Design review of a minibinder against a Gimesia plasmid stabilization protein

The target was a plasmid stabilization system protein from Gimesia, or possibly one domain of it. Its site combined helix and strand surfaces with several loops, including one near the C-terminus. All structures here were computer models, and the binding outcomes were predicted from them rather than measured.

Target sequence: MTFRVELSRRAETDIKGIYSYIRKHGPADPNAWKNGLEQKLANLEQFPEACSLAPENDYTREEIRQALYGPFRIVFTIREQRVFVISIRHAARRFLQNDEIDKIK

Starting 79-residue binder: QSLAEMFLDPIDISLPELIIQLKHFAKDPEFSEESKREIRRLLARAQRAERAGLGEEATKRVIRDILKKVAKVLERVNQ

Each step made one mutation in the running best, which at first was the starting binder. A mutation was carried forward only where stated.

1. Binding after Leu74Tyr was predicted to be about the same. In binder helix 4, leucine had rested against target Pro71, and tyrosine also reached Gly70 and Ala91. Covering more surface brought no clear benefit.

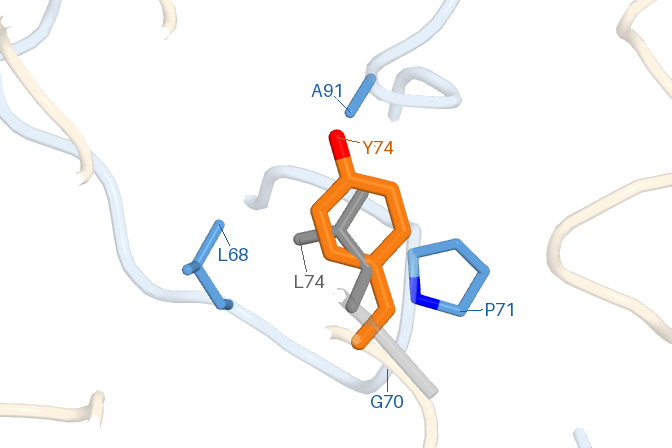
Leu74Tyr, with the old side chain in gray, the new one in orange, and target Leu68, Gly70, Pro71 and Ala91 in blue. These views use one predicted model apiece and draw its polar contacts as dashes; the text goes by what most predictions agree on, which may be fewer bonds.

2. The Ala4Ser variant's modelled engagement with the target remained roughly steady. This position in binder helix 1 kept its backbone hydrogen bond to target His90 but stopped touching Pro71, suggesting that alanine's packing there contributed little.

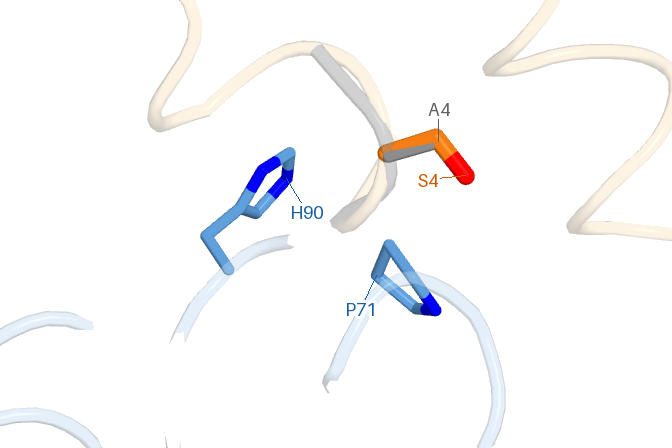
Ala4Ser beside target Pro71 and His90.

3. The binder bearing Gln1Met was expected to stick about as well as the running best. Both residues, at the binder's N-terminus, only grazed target Pro27, so the more hydrophobic side chain probably had little to bury itself against.

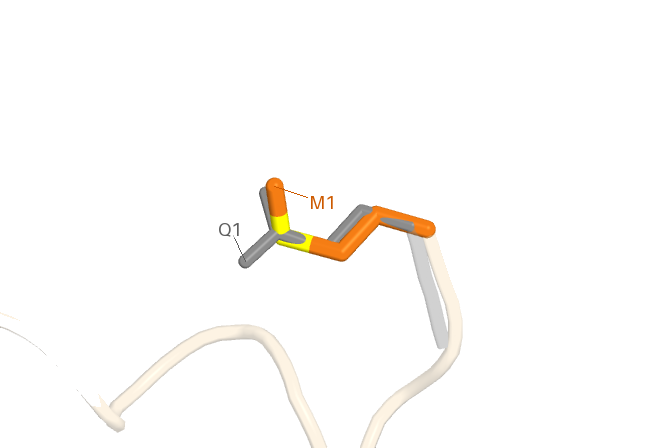
Gln1Met, with no target residue near enough to draw.

4. Predicted binding after Gln21Leu was stronger. In binder helix 2, glutamine had hydrogen-bonded to the backbone of target Ala91 and leaned on Phe95. Leucine gave up that bond and packed against both residues, which suggested that this nonpolar patch suited a hydrophobic partner. Binder Ile13 also gained a backbone hydrogen bond with target Ala92, although binder Asp12 lost its salt bridge to target Arg93. The mutation was carried forward.

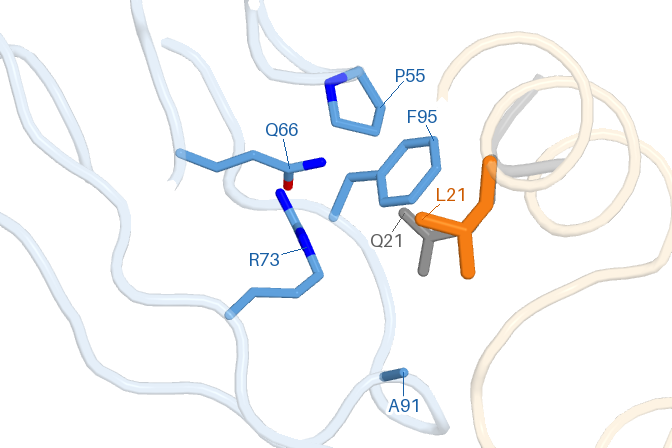
Gln21Leu among target Pro55, Gln66, Arg73, Ala91 and Phe95.

5. The Glu17Ile variant's computed engagement faded sharply. Glutamate in binder helix 2 had lain against target Arg94 and Phe95 and hydrogen-bonded to the Phe95 backbone. An isoleucine side chain cannot form that bond, but the variant could not be placed reliably on the target, so this explanation remained tentative.

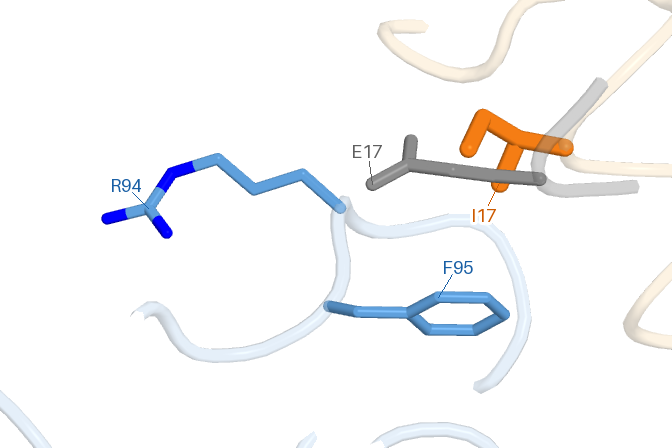
Glu17Ile with target Arg94 and Phe95.

6. The binder bearing Ala4Gly was predicted to stick better than the running best. Glycine shed the contact with target Pro71 and kept the backbone bond to His90, while the backbones of binder Leu8 and Asp9 gained hydrogen bonds to target Arg93. Serine had also shed Pro71 without benefit, so having no side chain at all may have let helix 1 and the following loop settle more favorably. The mutation was kept.

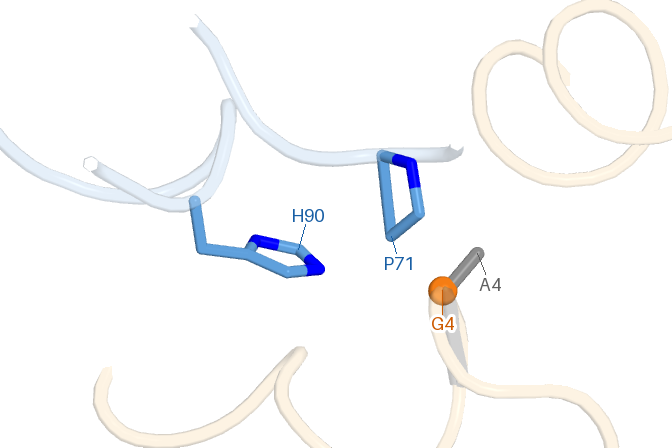
Ala4Gly beside target Pro71 and His90.

7. Binding after Leu74Met was predicted to be much stronger. Methionine retained leucine's contact with target Pro71 and added Ala91. Binder Leu21 also gained target Pro55, and binder Glu75 gained target Pro71. Since tyrosine had reached Ala91 without helping, the advantage probably lay in how a slender, flexible chain fitted between these target loops. This variant became the running best.

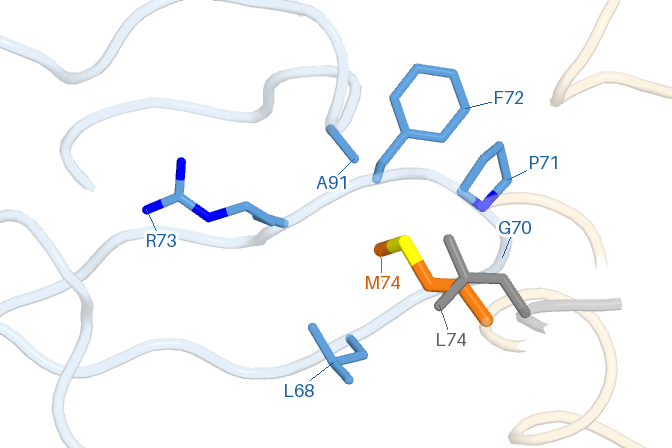
Leu74Met among target Gly70, Pro71, Phe72 and Ala91.

8. The Glu17Met variant's modelled engagement weakened. Methionine still touched target Phe95, but lost the hydrogen bond to its backbone and the contact with Arg94. Together with the isoleucine result, this suggested that hydrophobic packing could not replace an acidic hydrogen-bond acceptor next to that arginine.

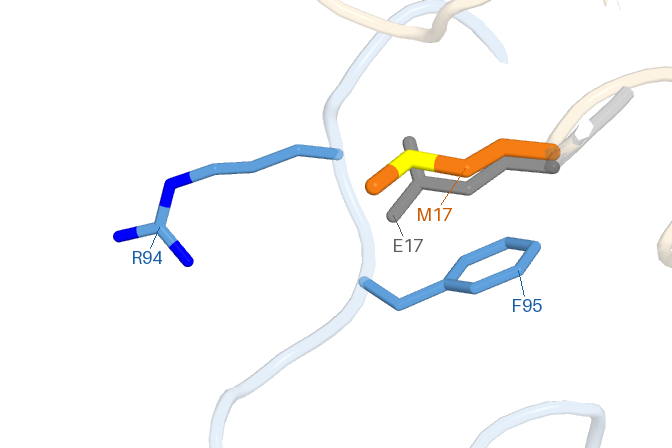
Glu17Met with target Arg94 and Phe95.

9. The binder bearing Met74Tyr was expected to stick far worse than the running best. Tyrosine stayed on target Pro71 but traded Ala91 for Gly70, and binder Leu8, Asp9 and Pro10 lost contacts with target Arg93. The rigid ring may have shifted the binder's seating. Tyrosine had matched leucine in step 1, but methionine set a higher standard.

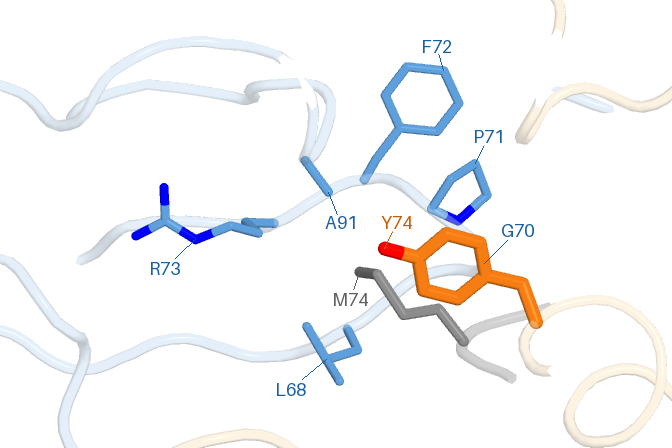
Met74Tyr among target Gly70, Pro71, Phe72 and Ala91.

10. Predicted binding after Leu67Ala was essentially unchanged. Leucine in binder helix 4 had packed against target Ala92, which alanine scarcely reached, and binder Met74 picked up target Phe72. A large side chain at this position appeared dispensable.

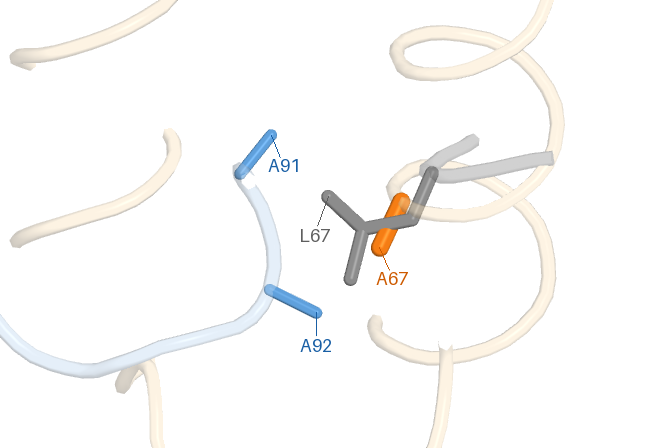
Leu67Ala near target Ala91 and Ala92.

11. The Phe25His variant's computed engagement declined. Either ring in binder helix 2 met target Leu68, but with histidine, binder Leu21 lost target Pro55 and binder Leu8 lost its bond to target Arg93. The smaller, more polar ring was probably a poorer partner for the target's leucine.

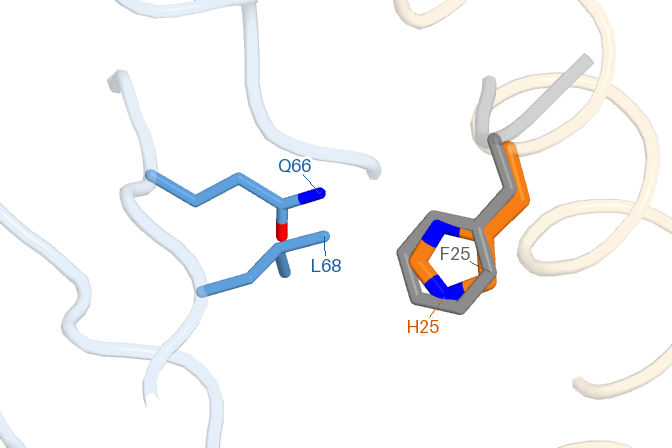
Phe25His beside target Gln66 and Leu68.

12. The binder bearing Gly4Ala was predicted to hold the target less well than the running best. Restoring the methyl group restored contact with target Pro71 and left the His90 backbone bond intact. These contacts did not explain the decline, but the result agreed with step 6.

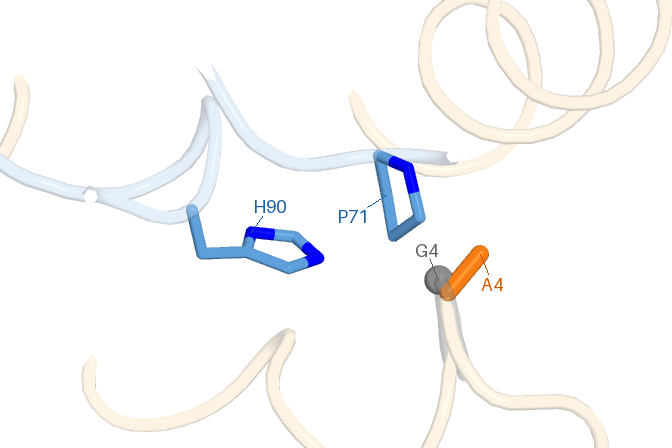
Gly4Ala beside target Pro71 and His90.

13. Binding after Pro29Gln was computed to be about the same. In the loop after binder helix 2, proline and glutamine each only brushed target Ser52. Neither proline's rigidity nor glutamine's amide seemed to matter much at this edge.

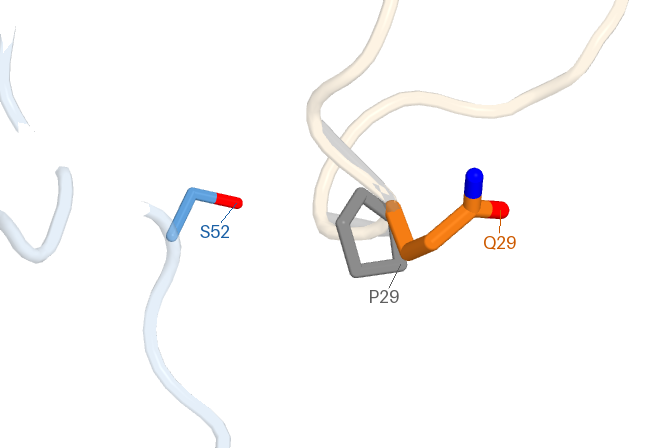
Pro29Gln near target Ser52.

14. The Asp28Asn variant's predicted engagement stayed about level. In the same binder loop, asparagine preserved the hydrogen bond to target Ser52 and added packing against it. A neutral amide can pair with a hydroxyl too, so the negative charge appeared unnecessary.

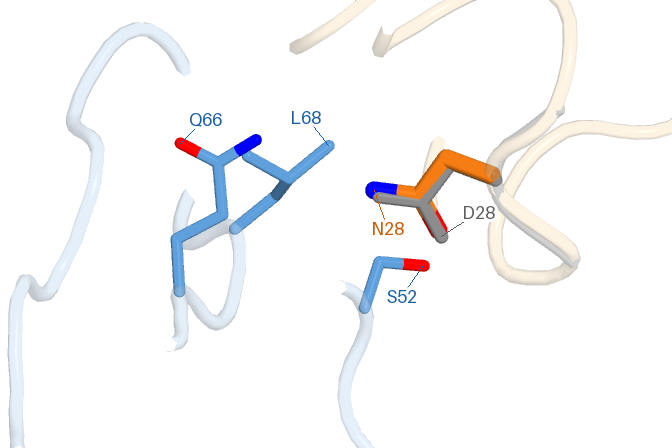
Asp28Asn with target Ser52, Gln66 and Leu68.

15. The binder bearing Leu21Arg was expected to stick much worse than the running best. Arginine kept target Phe95 and hydrogen-bonded to the backbones of Ala91 and Arg93, but lost Pro55 and brought its positive charge close to target Arg73. Repulsion and the cost of burying a charge probably outweighed the new bonds. Binder Asp12 also lost its backbone pairing with target Ala92.

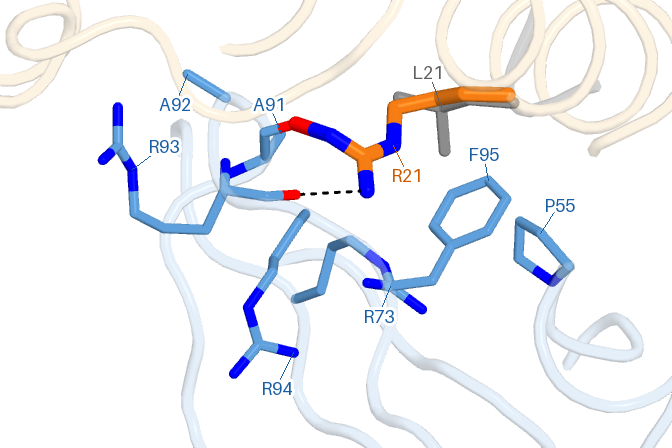
Leu21Arg among target Pro55, Arg73, Ala91, Arg93 and Phe95.

16. Modelled binding after Leu67Lys was far weaker. Lysine touched target Ala92 as leucine had, yet binder Phe7 lost its packing against target Ile18 and Ile22 and its backbone bond to Arg93. Because alanine had been tolerated, the likelier problem was a long, positively charged chain beside the target's arginine-rich loop.

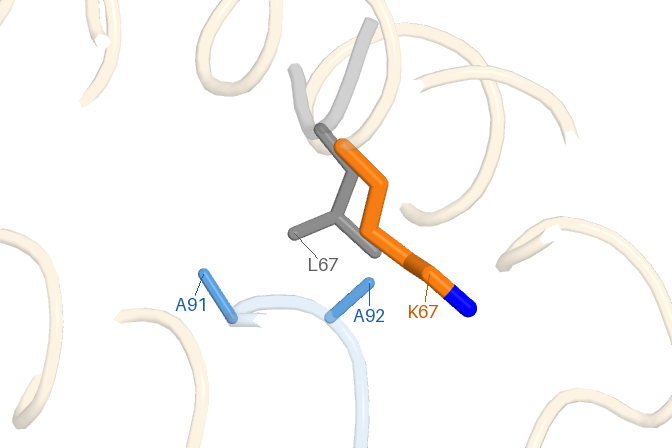
Leu67Lys near target Ala91 and Ala92.

17. The Met74Phe variant's predicted engagement fell steeply. Like tyrosine in step 9, phenylalanine lay against target Gly70 and Pro71 without Ala91, and the same binder loop contacts with target Arg93 disappeared. This pointed to the aromatic ring, rather than tyrosine's hydroxyl, as the poor fit.

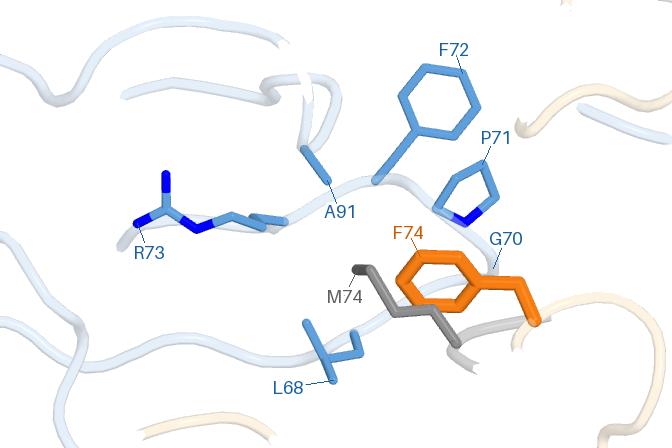
Met74Phe among target Gly70, Pro71, Phe72 and Ala91.

18. The binder bearing His24Tyr was predicted to stick about as well as the running best. In binder helix 2, tyrosine kept the contact with target Pro55 and the hydrogen bond to Asp58, and added packing against Leu53, Ala54 and Asp58. Histidine's bond to the target Leu53 backbone vanished, as did the bond from binder Asp28 to target Ser52, so gains and losses may have cancelled.

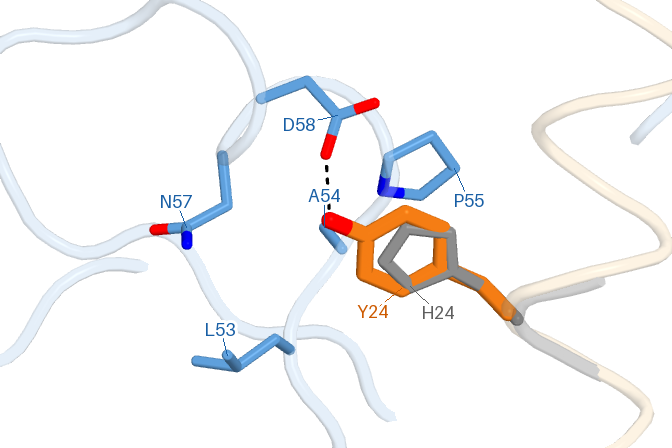
His24Tyr with target Leu53, Ala54, Pro55, Asn57 and Asp58.

19. Binding after Leu8Glu was predicted to be weaker. In the loop after binder helix 1, leucine's backbone had hydrogen-bonded to target Arg93, whereas glutamate made no lasting contact. Binder Met6 also lost target Ile22 and His25 as helix 1 rearranged its contacts. Since the lost bond involved the backbone, the side chain probably acted indirectly, through the loop's shape.

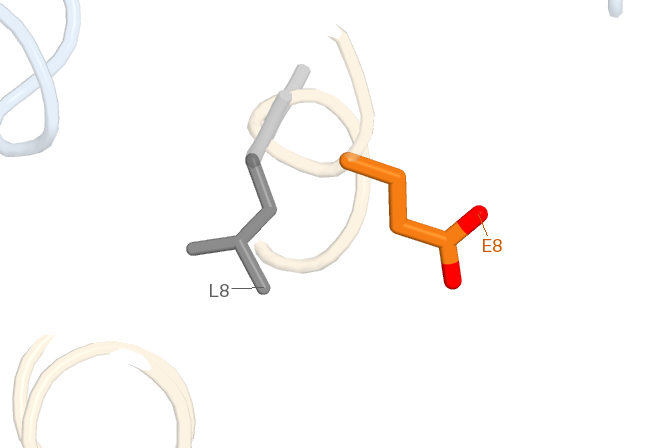
Leu8Glu, with the old binder overlaid on the new pose and no target residue near enough to draw.

The best design overall was the step 7 variant, carrying Ala4Gly, Gln21Leu and Leu74Met. It was predicted to bind far better than the starting binder, and its interface was modelled with confidence.

Final sequence: QSLGEMFLDPIDISLPELIILLKHFAKDPEFSEESKREIRRLLARAQRAERAGLGEEATKRVIRDILKKVAKVMERVNQ

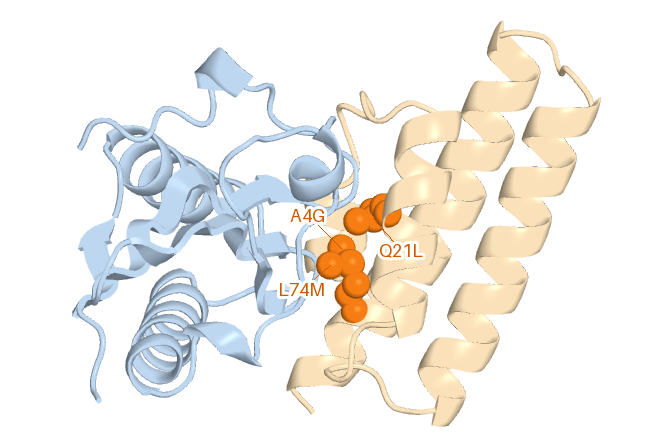
The whole final complex, with the target in pale blue, the binder in pale orange and the side chains that differ from the start as orange spheres.

Overall, the predictions favored a binder that followed the target's His90 to Phe95 stretch with backbone hydrogen bonds and flanked it with hydrophobic side chains. On the binder, they preferred flexible Met74 against target Pro71 and Ala91, nonpolar Leu21 between target Pro55 and Phe95, and Gly4 beside target His90. They also favored keeping binder Glu17 at the target Phe95 backbone, binder Phe25 against target Leu68, and Leu8 in the binder loop. Binder Leu3, Met6 and Phe7 covered the target helix around Ile22, but were never varied.

Binder positions 1, 24, 28 and 29 tolerated the substitutions tried, and position 67 accepted alanine. The predictions argued against aromatic rings at binder position 74, positive charge at 21 or 67, hydrophobic replacements at 17, histidine at 25 and glutamate at 8.